# Side-chain swaps in a minibinder against the HTRA4 PDZ domain

The target was the PDZ domain of the human serine protease HTRA4.

Target sequence: LQMLSLTVPLSEELKMHYPDFPDVSSGVYVCKVVEGTAAQSSGLRDHDVIVNINGKPITTTTDVVKALDSDSLSMAVLRGKDNLLLTVIPET

Starting binder sequence: SLYRAIERRLLEEKRRGRLTIGAAMFLVSEFLKIASIEDIRRDVRRLKRKYSDDPEGVRFLSDMEVVLRQVPSV

Backbone model:
Amino acid sequence: LQMLSLTVPLSEELKMHYPDFPDVSSGVYVCKVVEGTAAQSSGLRDHDVIVNINGKPITTTTDVVKALDSDSLSMAVLRGKDNLLLTVIPET
Amino acid sequence: SLYRAIERRLLEEKRRGRLTIGAAMFLVSEFLKIASIEDIRRDVRRLKRKYSDDPEGVRFLSDMEVVLRQVPSV
């Protein structure tokens, strides 16, 4: 899973290039979901924005990395106009 | 090649007057879809040497390096 912390400048660029990109300026942008990983099997996709894991707001990639300590992740993600809830079981 | 793809985007953004931190972040995000962090970093460093007499270009490429350091490996 390759990801970047979303910033106002990045969000503006993404909206310019991807008209369906969510109207948010905070969260973690998913650049690439690697095949054969828990992220792929849970339904996470490129261009998703992770905004909450296990009830905690997510604003930096460090927030996501720390959340991997949990046995399971309930991720709230934005995908275009949709708000999805995905369950991810981290691989150790 | 990745080197030439990055070079083309640098020159295009420079032509448009858009050598900004946002554009650097976007380009890193796009190249991460097709290449490893290490390959991108290597080629960005090569481009910094090639364009060392262009301060704006060097600053943009350095911004890309900063962004690359913020990408976790997981």
């Amino acid at each position: 899973l390759q990801m970047l912390s979303l910033t106002v400048p990045l969000s503006e660029e993404l909206k310019m290039h991807y008209p369906d990109f969510p109207d948010v300026s905070s969260g973690v942008y998913v650049c690439k979901v690697v095949e054969g990983t828990a992220a792929q099997s849970s339904g996470l996709r490129d261009h998703d924005v992770i905004v909450n894991i296990n009830g905690k707001p997510i604003t930096t990639t460090t927030d996501v990395v720390k959340a991997l300590d949990s046995d399971s992740l309930s991720m709230a993600v934005l995908r275009g106009k949709d708000n999805l809830l995905l369950t991810v079981i981290p691989e150790t | 090649s990745l080197y030439r793809a990055i070079e083309r985007r640098l020159l295009e953004e420079k032509r448009r007057g858009r050598l900004t931190i946002g554009a650097a972040m976007f380009l890193v995000s796009e190249f991460l879809k097709i290449a490893s962090i290490e390959d991108i970093r290597r080629d960005v460093r090569r481009l910094k040497r090639k364009y060392s007499d262009d301060p704006e270009g060097v600053r943009f490429l350095s911004d890309m390096e900063v962004v690359l350091r913020q990408v976790p490996s997981v």

All structures and binding changes described here were predicted by a computational model, not observed in experiments.

## Helix 2 and the preceding loop

The first variant carried Phe26Ile/Glu30Arg/Gln70Arg. In the starting binder, which served as the initial reference, Phe26 lay against target Glu13, Leu14 and His17, Glu30 hydrogen-bonded to target Tyr18, and Gln70 in helix 4 grazed target Thr61. The predicted outcome was a large loss of affinity. No reliable binding pose emerged. Losing the aromatic ring or reversing the charge at position 30 could have been responsible, but the three effects could not be separated.

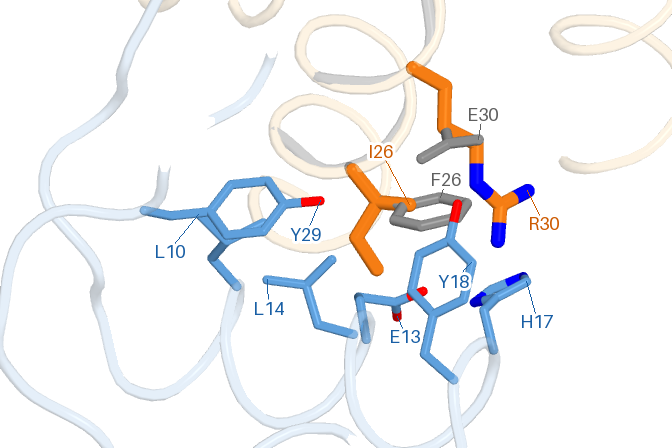
Phe26Ile and Glu30Arg laid onto the reference pose near target Glu13, Leu14, His17 and Tyr18, with old side chains gray, new ones orange and target residues blue. In every panel, a dashed line is a polar contact in that particular model; some don't hold up in repeat predictions, and the text doesn't count them.

Thr20Ile altered a binder loop residue that only brushed target Glu13. The swap left predicted binding essentially unchanged and was not kept. Isoleucine made the same marginal contact, suggesting that the threonine hydroxyl contributed little.

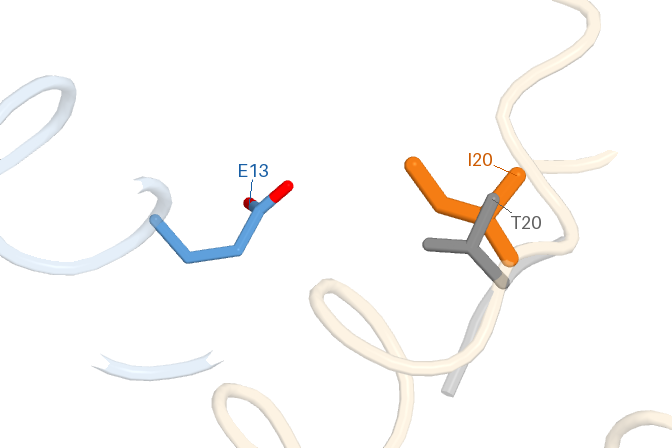
Thr20Ile beside target Glu13.

The binder was next changed by Gly22Ile, at a helix 2 position in faint contact with target Pro9, Leu10 and Glu13. What followed for modelled binding was severe impairment. The variant could not be placed with confidence. Because glycine has no side chain, it probably allowed a close approach to the target helix that isoleucine obstructed.

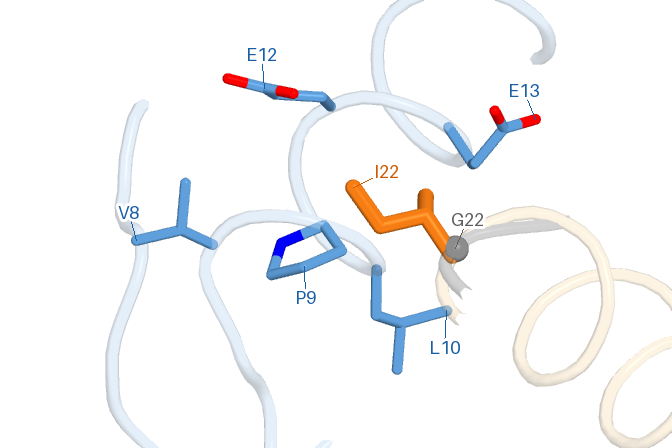
Gly22Ile laid onto the reference pose near target Pro9, Leu10 and Glu13.

Met25Leu replaced a helix 2 methionine that rested on target Thr7 and Leu10. The computed result was a loss of affinity, with no dependable pose. Both side chains are hydrophobic, so shape may have mattered: leucine is shorter and branched, and perhaps could not follow the same path across the target surface.

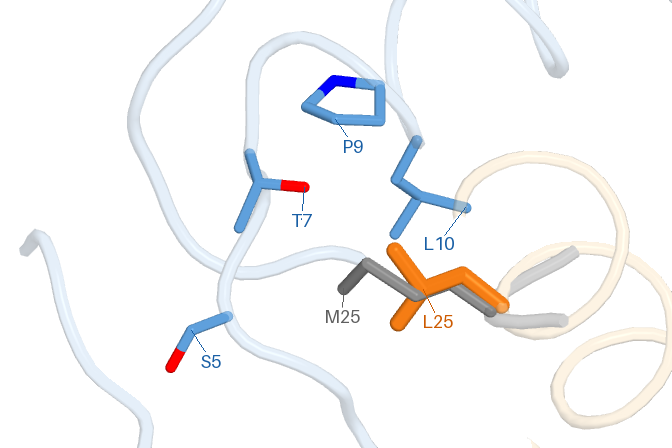
Met25Leu near target Thr7 and Leu10.

Phe26Ala removed the binder ring that contacted target Glu13, Leu14 and His17. This greatly weakened predicted binding, and the position of the binder became uncertain. As a single swap, it implicated Phe26 as an anchor whose broad packing surface a methyl group could not replace.

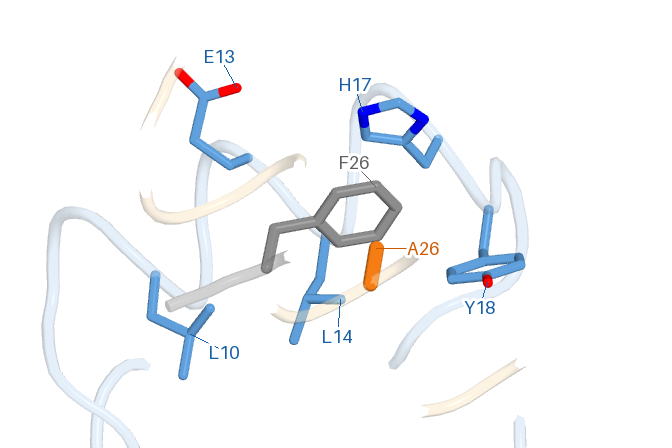
Phe26Ala facing target Glu13, Leu14 and His17.

## Helices 2 to 4

Ile37Leu changed a residue in binder helix 3 that had no persistent contact with the target. There was no net effect on computed binding, and the starting design remained the reference. Leucine formed no lasting contact either, as might be expected of a conservative swap outside the contact surface.

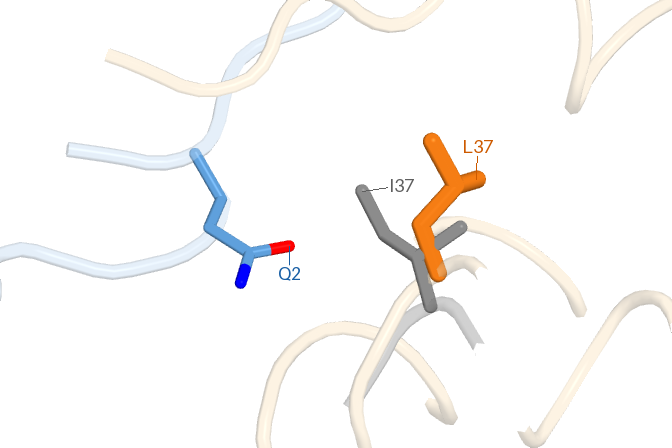
Ile37Leu shown with target Gln2.

Ala23His/Val67Glu/Gln70Arg spanned two binder helices. Val67 had packed against target Leu4, while Ala23 and Gln70 lightly touched target Glu13 and Thr61, respectively. The prediction was a loss of affinity, and no well-defined complex was obtained. Placing a carboxylate against a hydrophobic leucine was a plausible cause, although that swap was not tested alone.

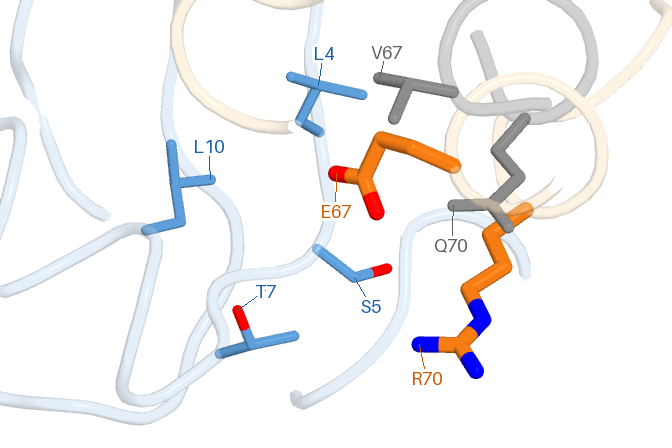
Val67Glu and Gln70Arg with target Leu4, Ser5, Thr7 and Leu10.

Leu32His exchanged a helix 2 leucine that leaned on target Gln2. It sharply weakened modelled binding and left no trustworthy pose. The polar, rigid imidazole may have fitted poorly where leucine had packed, either against the target or within the binder itself.

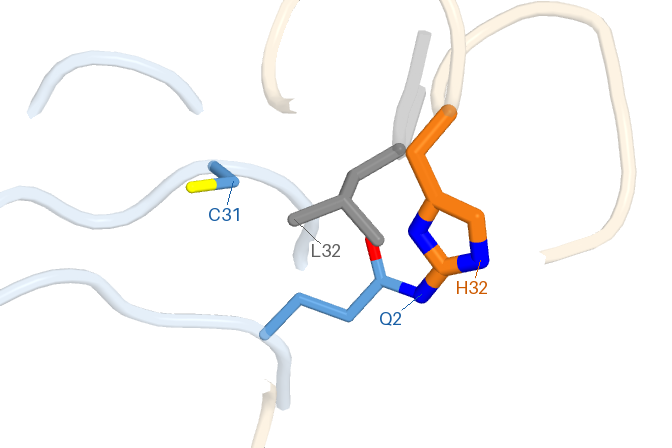
Leu32His near target Gln2 and Cys31.

## The C-terminal loop and strand

Val71Phe enlarged a binder loop residue that skimmed target Met3 and Leu4. A large impairment of binding was predicted. The model did not settle on a bound arrangement. The light contact made by valine apparently did not mean there was room for an aromatic ring beside the target strand.

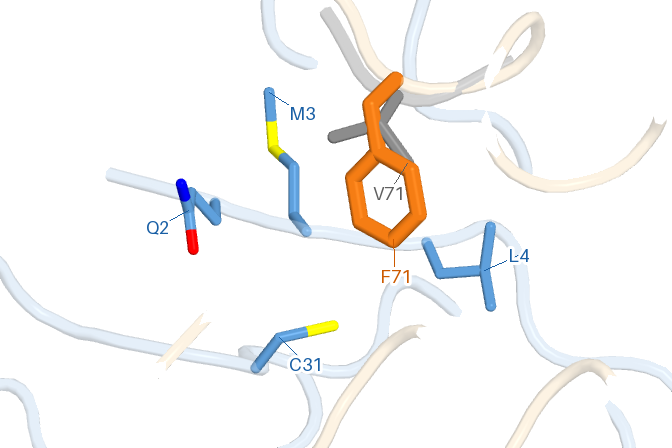
Val71Phe near target Gln2, Met3, Leu4 and Cys31.

Pro72Val lay in the binder's strand, where proline had contacted target Met3, Thr61 and Val65. The predicted outcome was a large gain of affinity, and this variant became the reference. Val72 still packed against target Met3 and Thr61 and added a backbone-to-backbone hydrogen bond with Met3. Proline lacks an amide hydrogen, so replacing it probably let the two strands pair more fully. Contacts also shifted in helix 2: binder Phe26 reached target Tyr18, binder Ser29 moved from target Tyr29 to Cys31, and binder Leu32 left target Gln2.

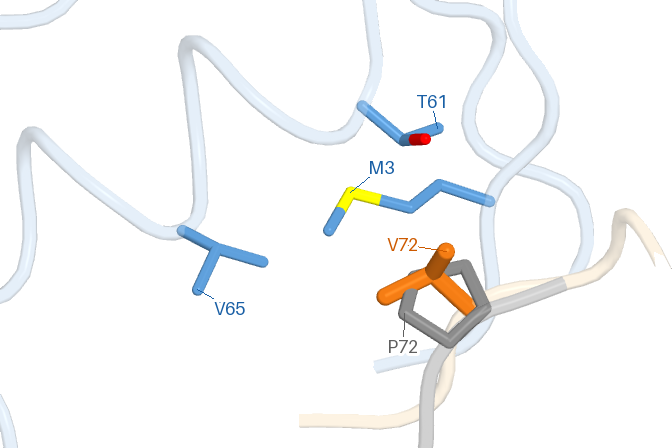
Pro72Val with target Met3, Thr61 and Val65.

## The Arg18 loop and helix 2

Arg18Val/Gly22Arg/Glu30Phe was built on the new reference. There, binder Arg18 formed a salt bridge with target Glu13 and lay against target Met16, Gly22 sat close to target Pro9, Leu10 and Glu13, and Glu30 hydrogen-bonded to target Tyr18. The combination greatly weakened computed binding and gave no credible pose. The removal of two polar interactions and crowding at position 22 were all possible contributors.

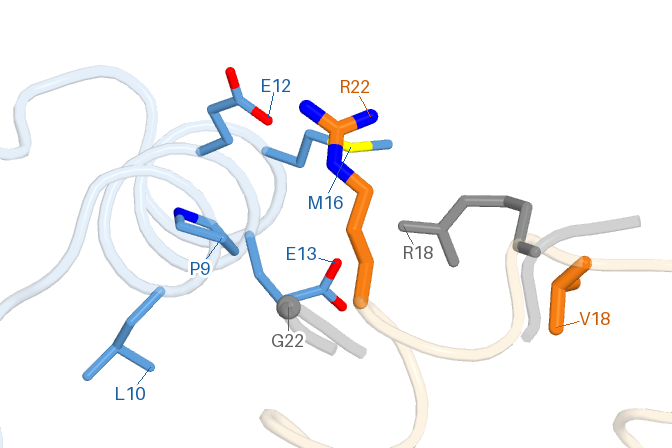
Gly22Arg and Arg18Val near target Pro9, Leu10, Glu13 and Met16.

The binder was then changed by Arg18Tyr alone, replacing the partner of target Glu13 and Met16. Predicted binding was impaired. Tyrosine preserved the packing against target Met16 but could not form the salt bridge, which suggested that the positive charge of arginine was a useful part of its contribution.

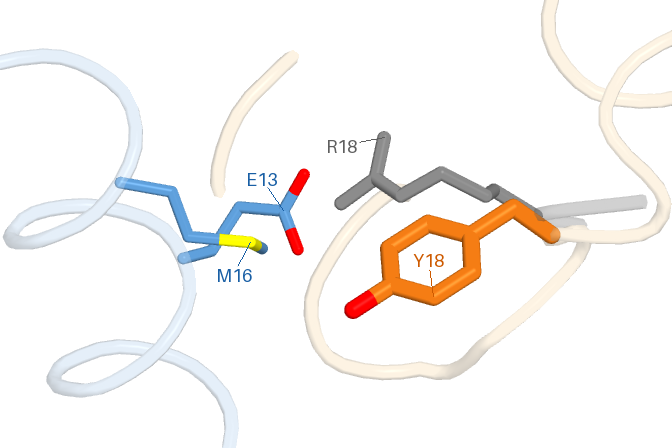
Arg18Tyr beside target Glu13 and Met16.

Ala23Thr/Met25Gln/Lys33Leu altered three helix 2 residues. In the reference, Ala23 grazed target Glu13, Met25 rested on target Leu10, and Lys33 hydrogen-bonded to target His47. The computed outcome was a gain of affinity, and all three swaps joined Pro72Val in the reference.

Gln25 packed against target Thr7 and Leu10 and hydrogen-bonded to both Thr7 and the Leu10 backbone. Leu33 traded the bond to target His47 for packing against target Asp46, while Thr23 remained peripheral. Binder Ser29 returned from target Cys31 to Tyr29, and binder Phe26 lost its contact with target Tyr18. Glutamine offered a plausible explanation, being unbranched like methionine but tipped with an amide that can donate and accept hydrogen bonds. However, no variant isolated its share of the gain.

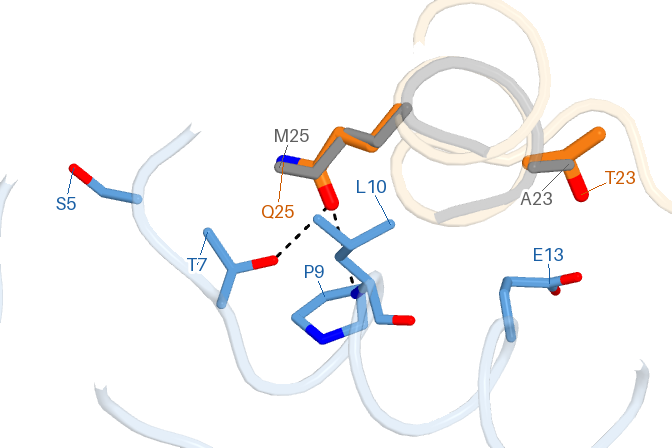
Met25Gln and Ala23Thr with target Thr7, Leu10 and Glu13.

## The strand and helix contact surfaces

Val72Ala shortened the binder residue that paired with the backbone of target Met3 and packed against target Met3 and Thr61. It left modelled binding about the same, so valine was retained. Alanine kept the hydrogen bond and both packing contacts. This supported the inference that the benefit of replacing proline came mainly from the backbone rather than from the valine side chain.

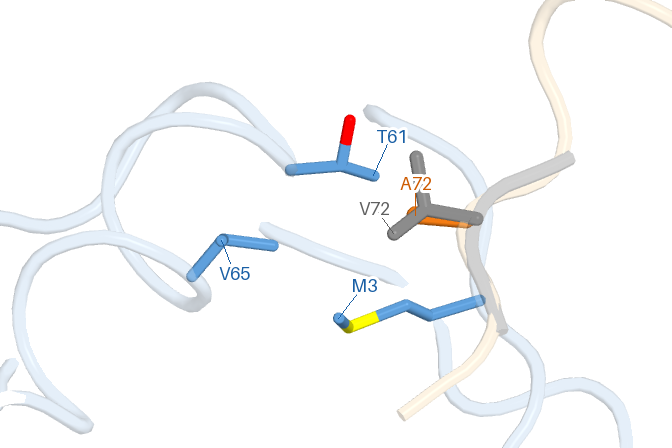
Val72Ala with target Met3, Thr61 and Val65.

Arg18Met/Gly22Met/Leu33Met introduced three methionines into the binder. Arg18 had engaged target Glu13 and Met16, Gly22 had lightly touched target Pro9, Leu10 and Glu13, and Leu33 had contacted target Asp46. Severe impairment of predicted binding followed, with no reliable placement on the target. The result agreed with the single swaps that removed the charge at position 18 or added bulk at position 22, and it revealed little about position 33.

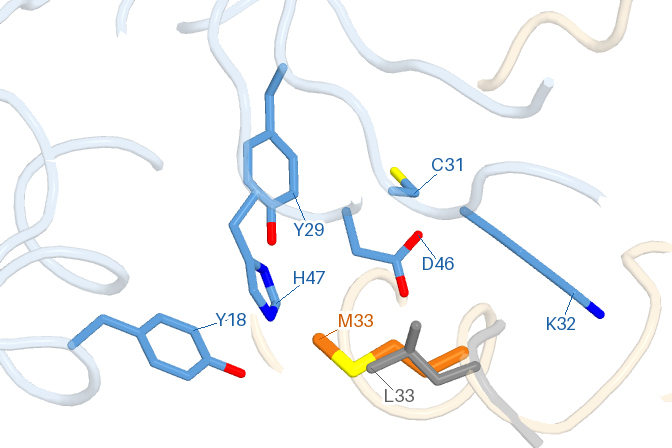
Leu33Met among target Tyr18, Cys31, Asp46 and His47.

Gly22Lys put a long, positively charged side chain where glycine had brushed target Pro9, Leu10 and Glu13. The prediction was a large loss of affinity. Lysine did pack against target Pro9 and Glu13, but binder Ile21 lost its contact with target Pro9, and binder Gln25 lost both its hydrogen bond and its packing with target Thr7. The added side chain probably displaced helix 2, a cost that the nearby opposite charge did not offset.

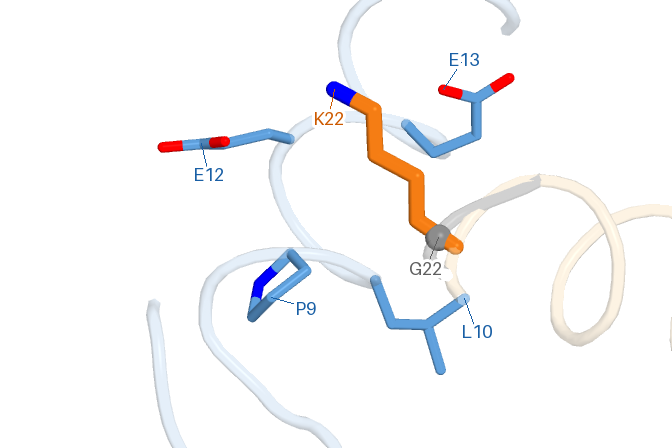
Gly22Lys near target Pro9, Leu10, Glu12 and Glu13.

Gly22Trp/Phe26Val/Val74Met affected both surfaces. Binder Gly22 faced target Pro9, Leu10 and Glu13, and Phe26 covered target Glu13, Leu14 and His17. Val74 made a backbone hydrogen bond with target Leu1 and nestled among target Leu1, Met3 and Leu68. The swaps strongly weakened computed binding, and the bound geometry was unresolved. Added bulk at position 22 and loss of the ring at position 26 could each have accounted for this, leaving the effect of Val74Met unknown.

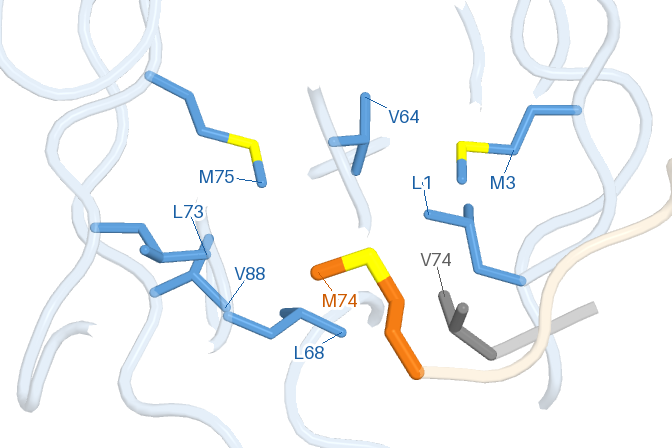
Val74Met among target Leu1, Met3 and Leu68.

## The complete interface

The best design carried Ala23Thr/Met25Gln/Lys33Leu/Pro72Val. It was predicted to bind far better than the starting design, and its interface was modelled with confidence.

Final binder sequence: SLYRAIERRLLEEKRRGRLTIGTAQFLVSEFLLIASIEDIRRDVRRLKRKYSDDPEGVRFLSDMEVVLRQVVSV

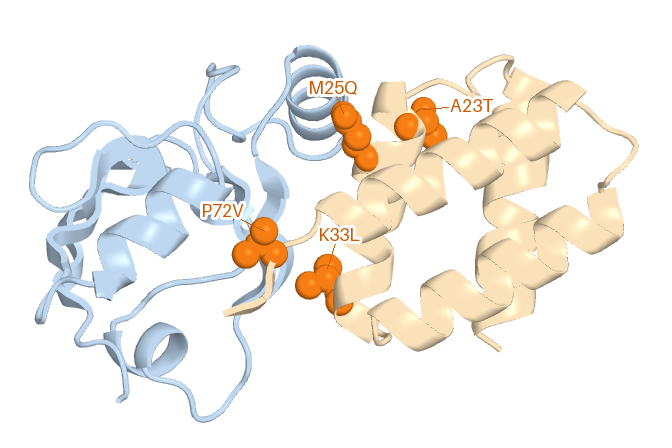
The final complex, with the target pale blue, the binder pale orange and the side chains that differ from the start shown as orange spheres.

The predictions favored a binder that held the target in two places. Along the target's first strand, they favored backbone pairing through binder positions 72 and 74. Position 72 appeared to need a free backbone amide, with valine and alanine serving about equally. Compact valines at binder positions 67, 71 and 74 covered a hydrophobic surface formed by target Leu1, Met3, Leu4 and Leu68.

Against the target helix, the predictions favored a positive charge at binder position 18 to meet target Glu13, glycine at 22, and an aromatic ring at 26. Position 25 appeared to suit a long, unbranched side chain, with glutamine adding hydrogen bonds. Binder Ile21, Ser29, Leu32 and Leu33 supplied further packing, and Glu30 hydrogen-bonded to target Tyr18. The predictions disfavored bulk at binder positions 22 and 71, leucine at 25, histidine at 32, and removal of the Arg18 charge or the Phe26 ring. A negative charge at 67 was also suspect, though it was tested only in combination.